User: The target is C-type lectin 1-like from Pomacea canaliculata.

Target sequence: MRMWISFCVLVVLALLERQSTHAGFTWREPLCRSIPLVGFGDTLHYWNRYGNSCYVYIYHTLEYQYAQRYCNKLNASIVEINDEKENADVSRYVQIMSDEHNDTWIGINRLSKHVWVFGTDRTPLTFYKWDDYEPNVCGSCVVFRKTDKWFVQVCEQSKTFVCEQPYVE

Starting antibody Fv, heavy (HC) and light (LC) chains each numbered sequentially: VH: EVQLQQSGAELVKPGASVKLSCKASGYIFIFSDMHWVKQRPGQGLEWIGLIMIFLDDIYYNEKFKTRATLTVDKSSSTAYMQLSSLTSEDSAVYYCARLVIRRSGYETFVWGTGTTVTVSS VL: QIVLTQSPALMAASPGEKVTITCSVSSSSIDSPLHWYQQKSETSPKPWIYGASKLESGVPIRFSGSGSGTSYSLTISSLEAEDAATYYCQQNNNRPSTFGGGTKLEIK

Backbone model:
């Protein structure tokens, strides 16, 4: 009974994804893997695809280092924003998923007073989306708030986060 | 409807240890952090610590860090708390509590049934 | 560690009266709303109000919560006999998580 329902859901999702991602003519691009998430009555959450990556918003609030470990256990990392299009897509996704004004970690860290790097490989950034009074001198971690702008935050605060992994067929 | 069923009452002597159990059901065990709380008769609630089951990590209140040990058995969805070097001040009801995460980001406890520990000579 | 101070520790009120219980947060203001639990004799605490003001499912609408920063309250607009219990506030933003000392509410 549950297996039959799951089969029907998978077929419907495959058809919808062809319609939603049809920049090309392939049926293979739309689906990211699902993961089980708890805290909302044990509701399943799905990875959402934007471009060549899959993203999932995690409601559990964690200090940055624990959020990174959480993403790593999902074979992912906290989202790393490379350009304006990704910033727009991910910030919009965060705004939709969060119905509060909570901060959300992104995978950008302070290496030194004026140098910001990606958390996974410490590659210096070439794209920035700081809010008007940022980057603040206090703090080494970075969040989205209510907009597509970036704010500095103390890494020991507990925030929601987005995990990212490459889309792989 | 009982998500957290705790073990039965314990009568123990000073200086001994006790290991309390908390059997979880009705949710996905590894994705919900498990907390432990002490309540002495006529007194308030005191937080002992938590185990982040998904991350395999533990945080203790400094007051309990040298005497409390939190563990889990993922295959049986059971959490344990061992408390050593018991004194009469450890006579209390001990609760496990799981973390419930809301869409708003607020995190609250759902409490187990409680285990009464009595330390007497 | 964040200290939560509830007031009063004990109170009695008649059915139909308005009851207000307060919870104040020590020293450093924390921008994390408090949670409230109801505990009746011989039972486990039950989630009651979360995020300072949001009622748990099944909580009567005569209950309300308010507050921000260092000052929070739980109010019962018209007391009923079934409301006799001990009420605890909690913060779970900073570790260790801490609770208020409790307010025992008795009927008349």
């Amino acid at each position: 009974m549950r297996m039959w329902i799951s089969f029907c859901v998978l077929v419907v999702l495959a058809l919808l994804e062809r319609q939603s991602t049809h920049a090309g003519f392939t049926w293979r691009e739309p689906l990211c893997r699902s993961i089980p998430l708890v805290g909302f009555g044990d509701t399943l959450h799905y990875w959402n695809r934007y471009g060549n990556s899959c993203y999932v918003y995690i409601y559990h609030t964690l200090e940055y280092q624990y959020a990174q470990r959480y993403c790593n256990k999902l074979n992912a990392s906290i989202v790393e924003i490379n350009d304006e299009k990704e910033n727009a897509d991910v910030s919009r996704y965060v705004q939709i998923m969060s119905d509060e004004h909570n901060d959300t970690w992104i995978g950008i860290n302070r290496l030194s007073k004026h140098v910001w790097v990606f958390g996974t490989d410490r590659t210096p950034l070439t794209f920035y989306k700081w809010d008007d009074y940022e980057p603040n001198v206090c703090g080494s971690c970075v969040v989205f708030r209510k907009t597509d702008k970036w704010f500095v935050q103390v890494c020991e605060q507990s925030k929601t986060f987005v995990c990212e992994q490459p889309y792989v067929e | 409807e009982v998500q957290l069923q705790q073990s039965g009452a314990e009568l123990v002597k000073p200086g001994a240890s006790v290991k309390l159990s908390c059997k979880a059901s009705g949710y996905i065990f590894i994705f919900s952090d498990m907390h432990w709380v002490k309540q002495r008769p006529g007194q308030g609630l005191e937080w002992i610590g938590l185990i982040m089951i998904f991350l395999d990590d533990i945080y203790y209140n400094e007051k309990f860090k040298t005497r409390a040990t939190l563990t889990v058995d993922k295959s049986s969805s059971t959490a344990y708390m061992q408390l050593s070097s018991l004194t009469s001040e450890d006579s209390a009801v001990y609760y496990c509590a799981r973390l419930v995460i809301r869409r708003s980001g607020y995190e609250t406890f759902v409490w187990g049934t409680g285990t009464t520990v009595t330390v007497s000579s | 560690q964040i200290v939560l101070t509830q007031s009063p520790a004990l109170m009695a009120a008649s059915p139909g009266e308005k009851v207000t219980i307060t919870c104040s947060v020590s020293s450093s203001s924390i921008d994390s709303p408090l949670h409230w639990y109801q505990q009746k004799s011989e039972t486990s605490p039950k989630p009651w109000i979360y995020g300072a003001s949001k009622l748990e499912s099944g909580v009567p609408i005569r209950f309300s919560g308010s507050g921000s920063g260092t000052s929070y309250s739980l109010t019962i607009s018209s007391l009923e006999a079934e409301d006799a219990a001990t009420y605890y506030c909690q913060q779970n933003n900073n570790r260790p998580s801490t609770f208020g000392g409790g307010t025992k509410l008795e009927i008349k």

Advisor: All structures and outcomes here are model predictions, with no experimental testing behind them.

User: Assess whether HC p.Gly26Asp, p.Phe31Tyr and p.Phe54Ala damage binding. Gly26 grazes target Asp42, and Phe31 rests on target Val38. Phe54 lies against target Tyr70, Lys73 and Leu74, its backbone hydrogen-bonding to Lys73.

Advisor: They do; predicted binding suffers badly, so the start remains the reference. Asp26 has no stable contact, Tyr31 shifts to target Gly39, Phe40 and Gly41, and Ala54 only brushes Tyr70 and Lys73. HC Leu55 also loses its backbone bond to target Arg69. Stripping the ring from that helical patch is the likeliest cause.

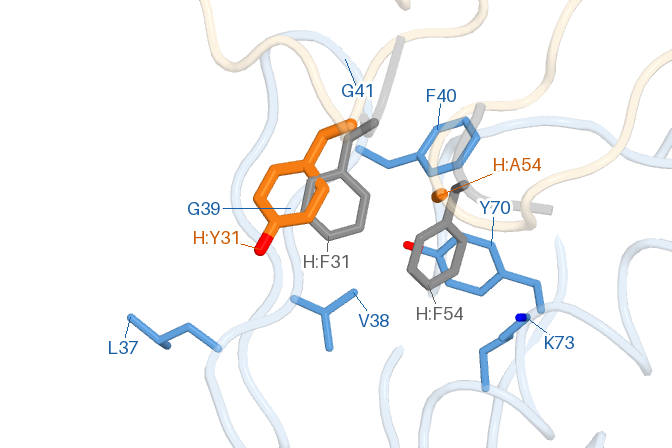
HC p.Phe31Tyr and p.Phe54Ala near target Gly39, Phe40, Tyr70 and Lys73, with old side chains gray, new ones orange and target residues blue. These views use one predicted model apiece and draw its polar contacts as dashes; the description keeps to bonds found in a majority of the models.

User: Do HC p.Phe54Tyr and p.Leu55Glu reduce binding? Leu55 sits beside Phe54, against target Tyr66, Arg69 and Tyr70.

Advisor: Yes, predicted binding falls sharply, and no reliable pose emerges. Adding a hydroxyl and a charge to a largely hydrophobic contact may be costly.

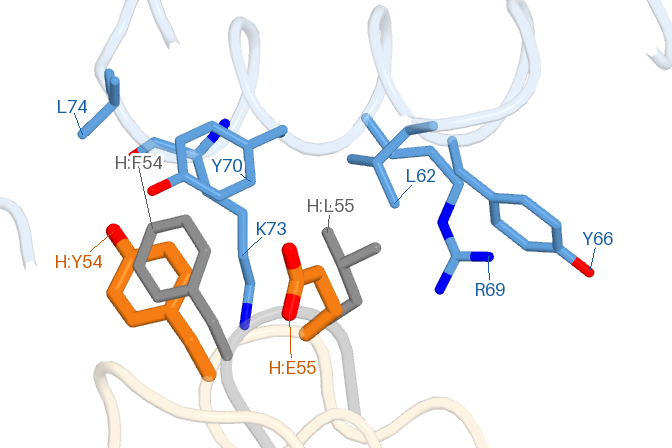
HC p.Phe54Tyr and p.Leu55Glu overlaid on the reference pose, near target Tyr66, Arg69 and Tyr70.

User: What would you expect from HC p.Leu99Val and p.Thr108Ser? Leu99 skims target His60; Thr108 has no steady partner.

Advisor: Expect roughly unchanged binding, so the reference stays. Neither new residue engages the target, and there was probably little to lose.

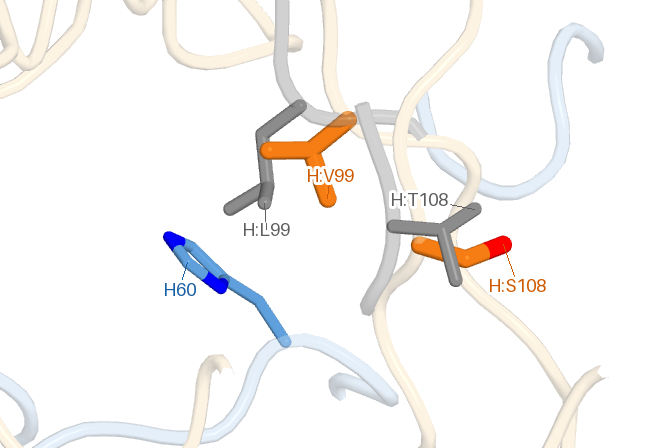
HC p.Leu99Val and p.Thr108Ser with target His60.

User: Assess whether HC p.Asp57Gly, p.Leu99Thr and p.Glu107Tyr damage binding. Asp57 forms a salt bridge with target Arg69, Leu99 skims target His60, and Glu107 hydrogen-bonds to target His60 and Thr61.

Advisor: They do; modelled binding suffers. Gly57 merely grazes target Tyr66, while Thr99 and Tyr107 hold nothing. HC Asp33 also loses its bond to His60. Removing carboxylates with well-matched partners probably explains the decline.

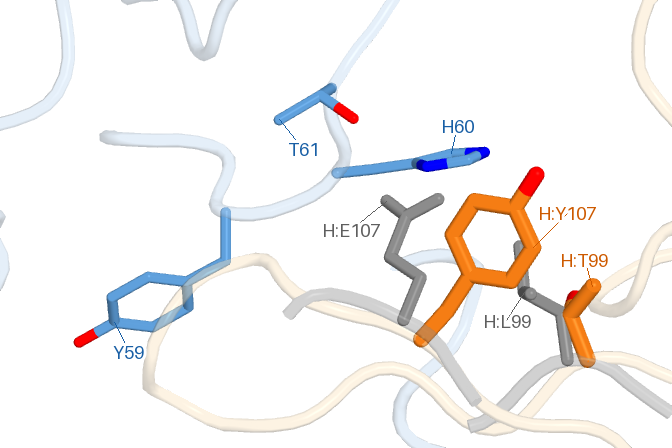
HC p.Glu107Tyr and p.Leu99Thr near target Tyr59, His60 and Thr61.

User: Do HC p.Ile28Asp and p.Phe31Tyr reduce binding? Both original residues lean on target Val38.

Advisor: No, predicted binding holds, and the reference stays. Tyr31 settles against target Gly39, which Asp28 just reaches. This target loop seems to accept different arrangements.

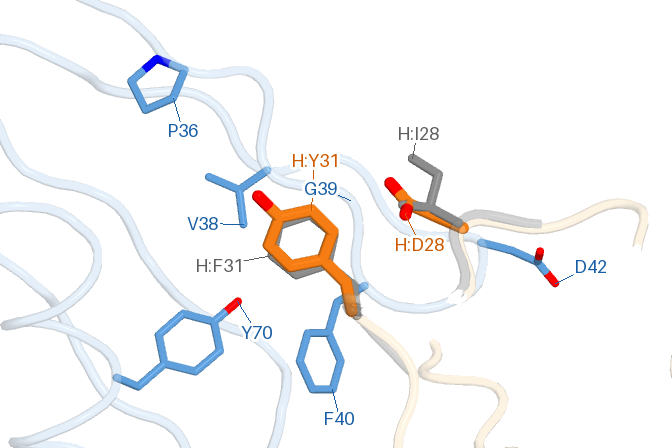
HC p.Phe31Tyr and p.Ile28Asp near target Val38, Gly39 and Phe40.

User: What would you expect from HC p.Phe54Leu with LC p.Leu34Ile and p.Ala52Thr? Only Phe54 has steady contacts, with target Tyr70, Lys73 and Leu74.

Advisor: Expect much weaker binding. Leu54 keeps Tyr70 and Lys73 but loses Leu74 and the backbone bond, and HC Ser104 loses its bond to target Asn102. The LC replacements stay out of contact, which suggests that hydrophobicity at HC 54 is not enough without phenylalanine's shape.

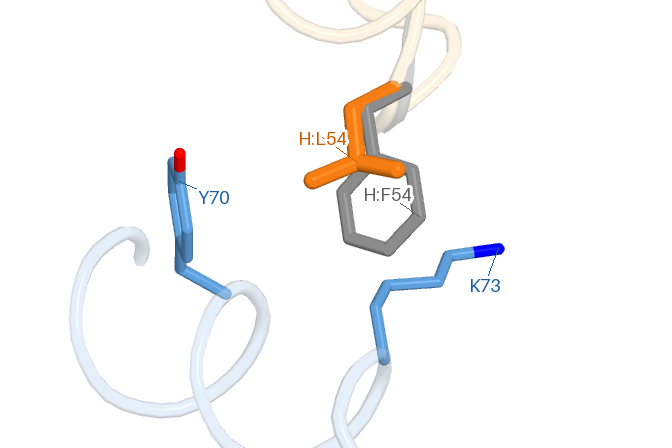
HC p.Phe54Leu near target Tyr70 and Lys73, with the old binder overlaid on the new pose.

User: Assess whether HC p.Asp57Leu and p.Gly105Asp with LC p.Arg95Leu damage binding. Asp57 pairs with target Arg69, Gly105 brushes target Thr61 and Asn102, and Arg95 brushes target Tyr66.

Advisor: They do; computed binding suffers. Asp105 hydrogen-bonds to target Tyr57 and Asn102 and meets Thr160, while Leu95 touches nothing steadily. Leu57 takes up Tyr66 as HC Met52 and Leu55 lose it. The new contacts apparently cannot repay that rearrangement and the missing salt bridge.

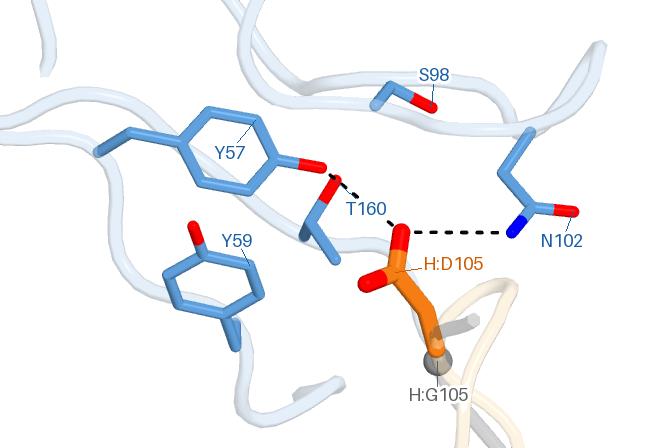
HC p.Gly105Asp near target Tyr57, Asn102 and Thr160.

User: Do HC p.Ser32Gly and p.Met52Leu with LC p.Lys54Arg reduce binding? Ser32 has no steady contact, Met52 rests on target Tyr66, and Lys54 forms a salt bridge with target Glu100.

Advisor: Yes, they are predicted to reduce it. Arg54 keeps the bridge and Gly32 remains out of contact, but Leu52 moves to target Leu62. HC Leu55 loses its bond to target Arg69, and HC Arg103 leaves target Tyr59. Branched leucine may fit less well than flexible methionine.

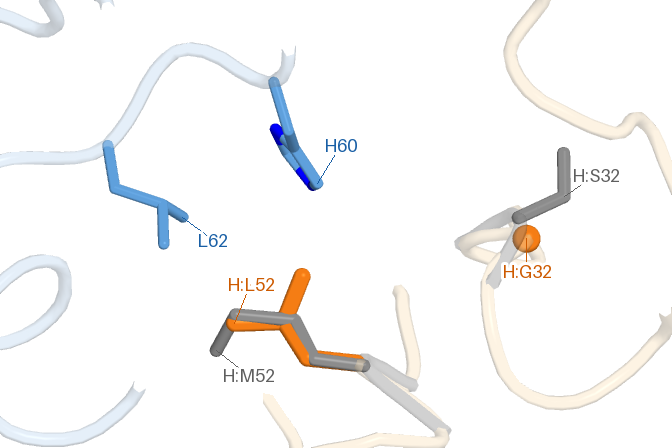
HC p.Met52Leu and p.Ser32Gly near target His60 and Leu62, with the old binder overlaid on the new pose.

User: What would you expect from HC p.Phe54His, p.Leu55Tyr and p.Ser104Gly? The first two cover the target helix around Tyr70; Ser104 touches target Glu100 and bonds through its backbone to Asn102.

Advisor: Expect far weaker binding, with no dependable pose. A more polar ring beside a bulkier one may spoil the fit to the helix, though Gly104 could contribute.

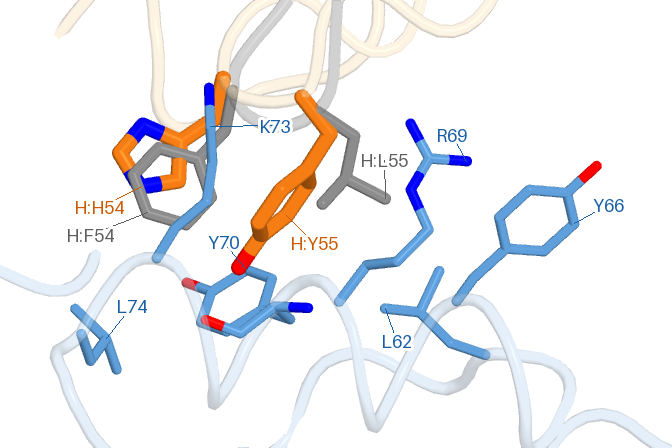
HC p.Leu55Tyr and p.Phe54His overlaid on the reference pose, near target Tyr66, Tyr70 and Lys73.

User: Assess whether HC p.Phe31Tyr with LC p.Asn94Phe and p.Arg95Lys damages binding. Phe31 touches target Val38, Asn94 has no steady partner, and Arg95 grazes target Tyr66.

Advisor: It doesn't; predicted binding improves, and this mutant becomes the reference. Tyr31 meets target Gly39, Phe94 lies against target Glu156 and Gln157, and Lys95 forms a salt bridge with target Glu63. LC Asn93 gains a bond to the backbone of target Ser158. The enlarged LC footprint is the likely reason, since Tyr31 brought no gain alongside Asp28.

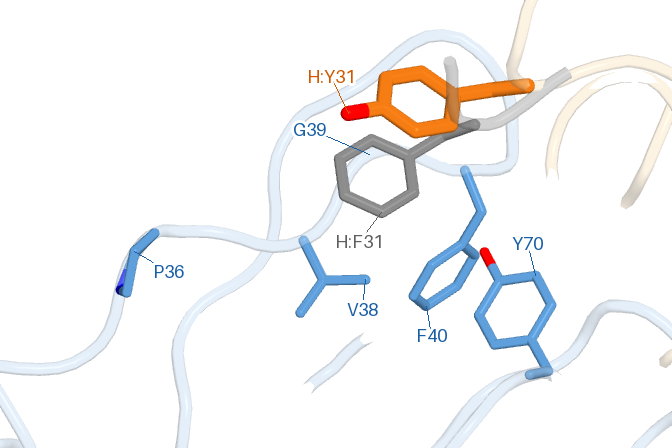
HC p.Phe31Tyr near target Val38, Gly39 and Phe40.

User: Do HC p.Phe54Trp and p.Leu55Tyr reduce binding? Phe54 still covers target Tyr70, Lys73 and Leu74, and Leu55 covers Tyr66, Arg69 and Tyr70.

Advisor: Yes, predicted binding drops steeply, and the pose is uncertain. The larger rings may crowd the helix.

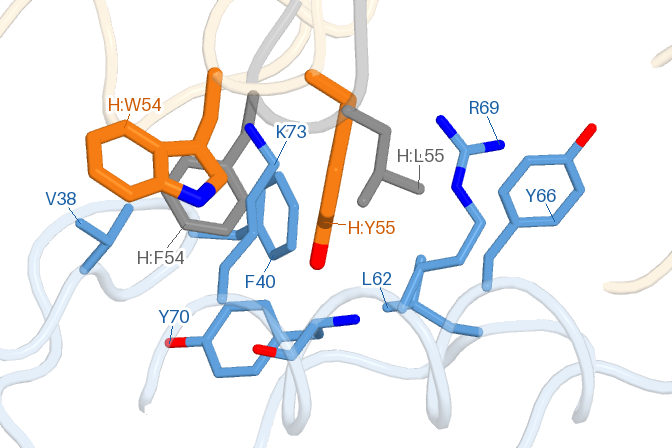
HC p.Leu55Tyr and p.Phe54Trp near target Tyr66, Arg69, Tyr70 and Lys73.

User: What would you expect from HC p.Tyr106His and LC p.Ser32Ile? Tyr106 skims target Glu100; Ser32 has no steady contact.

Advisor: Expect stronger binding, making this mutant the reference. His106 lightly touches target Glu100 and Asn102, Ile32 stays out of contact, and HC Arg103 gains a hydrogen bond to target Tyr59. These small shifts don't clearly explain the gain.

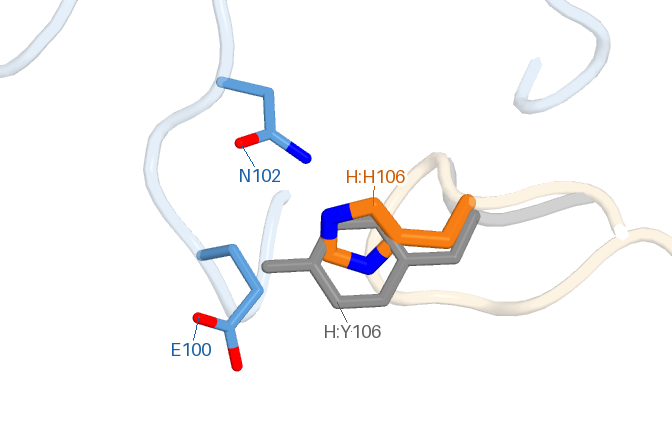
HC p.Tyr106His near target Glu100 and Asn102.

User: Assess whether HC p.Ile28Tyr and p.Tyr31Phe with LC p.Asn93Asp damage binding. Ile28 now brushes target Gly41, Thr43 and Leu44, Tyr31 rests on target Gly39 and Phe40, and Asn93 hydrogen-bonds to target Gln157 and Ser158.

Advisor: They don't; modelled binding is stable, and the reference stays. Tyr28 grazes Gly41, and Phe31 keeps Phe40. Asp93, lacking an amide donor, drops a bond to the Ser158 backbone but retains the rest, probably preserving the overall fit.

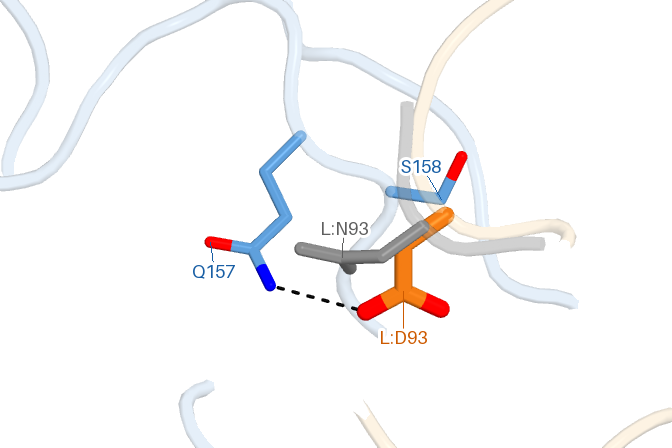
LC p.Asn93Asp near target Gln157 and Ser158.

User: Do HC p.Tyr31Arg and p.Ser104Thr with LC p.Phe94Pro reduce binding? Tyr31 contacts target Gly39 and Phe40, Ser104 target Glu100 and Asn102, and Phe94 target Glu156 and Gln157.

Advisor: Yes, predicted binding falls. Thr104 keeps its contacts, but Arg31 only skims target Leu37 and Pro94 disengages. The pose shifts, and HC Arg103 loses its salt bridge with target Asp99. Removing both aromatic rings plausibly loosens the interface.

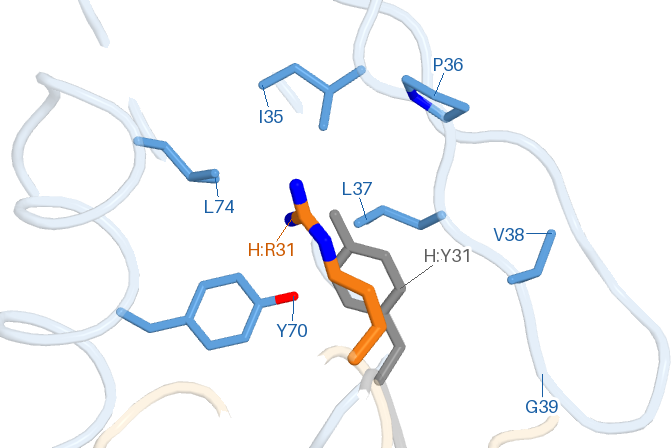
HC p.Tyr31Arg near target Leu37, Val38 and Gly39.

User: What would you expect from HC p.Ile28Asn, p.Leu99Pro and p.Ile101Ser? Ile28 lightly touches target Gly41, Thr43 and Leu44, Leu99 skims target His60, and Ile101 lies against target Tyr59 and His60.

Advisor: Expect stronger binding, and a new reference. Asn28 meets target Val38, Pro99 still skims His60, and Ser101 fits against target Phe40 and Tyr59. HC Arg103 gains backbone bonds with target Ile96 and Asp99, while HC Tyr31 trades target Gly39 for a backbone bond to Tyr70. Proline and the smaller serine may seat the loop better, though no edit is isolated.

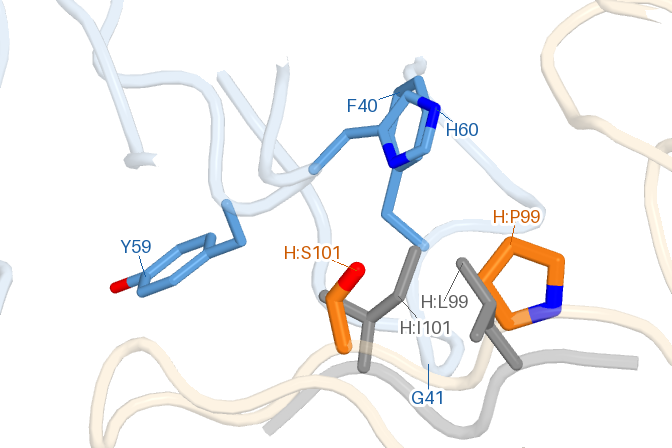
HC p.Ile101Ser and p.Leu99Pro near target Phe40, Tyr59 and His60.

User: Which design is best, and what does this target want?

Advisor: The latest reference is predicted to bind far better than the start, with a confidently modelled interface. It carries HC p.Ile28Asn, p.Phe31Tyr, p.Leu99Pro, p.Ile101Ser and p.Tyr106His, plus LC p.Ser32Ile, p.Asn94Phe and p.Arg95Lys.

Its sequence: VH: EVQLQQSGAELVKPGASVKLSCKASGYNFIYSDMHWVKQRPGQGLEWIGLIMIFLDDIYYNEKFKTRATLTVDKSSSTAYMQLSSLTSEDSAVYYCARPVSRRSGHETFVWGTGTTVTVSS VL: QIVLTQSPALMAASPGEKVTITCSVSSSSIDIPLHWYQQKSETSPKPWIYGASKLESGVPIRFSGSGSGTSYSLTISSLEAEDAATYYCQQNNFKPSTFGGGTKLEIK

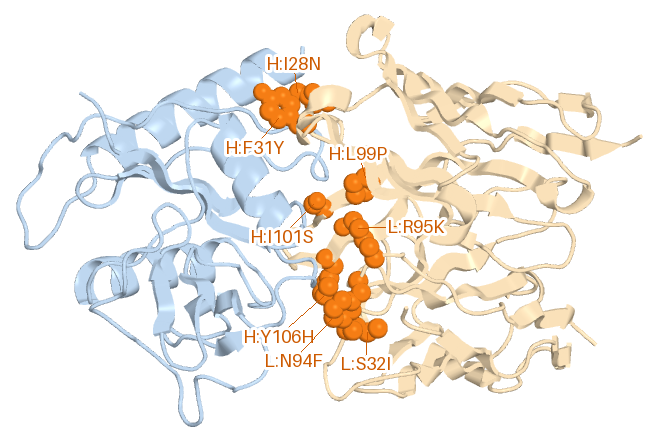
The final complex, with the target pale blue, the binder pale orange and side chains differing from the start as orange spheres.

The predictions favor HC Met52, Phe54 and Leu55 as a closely fitted hydrophobic cover for the target helix from Tyr66 to Leu74. Around it, they favor complementary charges: HC Asp56 and Asp57 for target Lys73 and Arg69, HC Arg103 for target Asp99, and LC Lys54 and Lys95 for target Glu100 and Glu63. HC Asp33 and Glu107 supply carboxylates for hydrogen bonds at target His60.

They also favor an aromatic residue at HC 31, a small one at HC 101, and LC Asn93 and Phe94 along target Glu156 to Ser158. HC 28 and 99 appear more permissive.

Above all, avoid replacing HC Phe54: every mutant that does so fares far worse in the predictions, although always with other edits present. Mutants that remove the HC Asp57 charge, or both rings at HC 31 and LC 94, are also disfavored.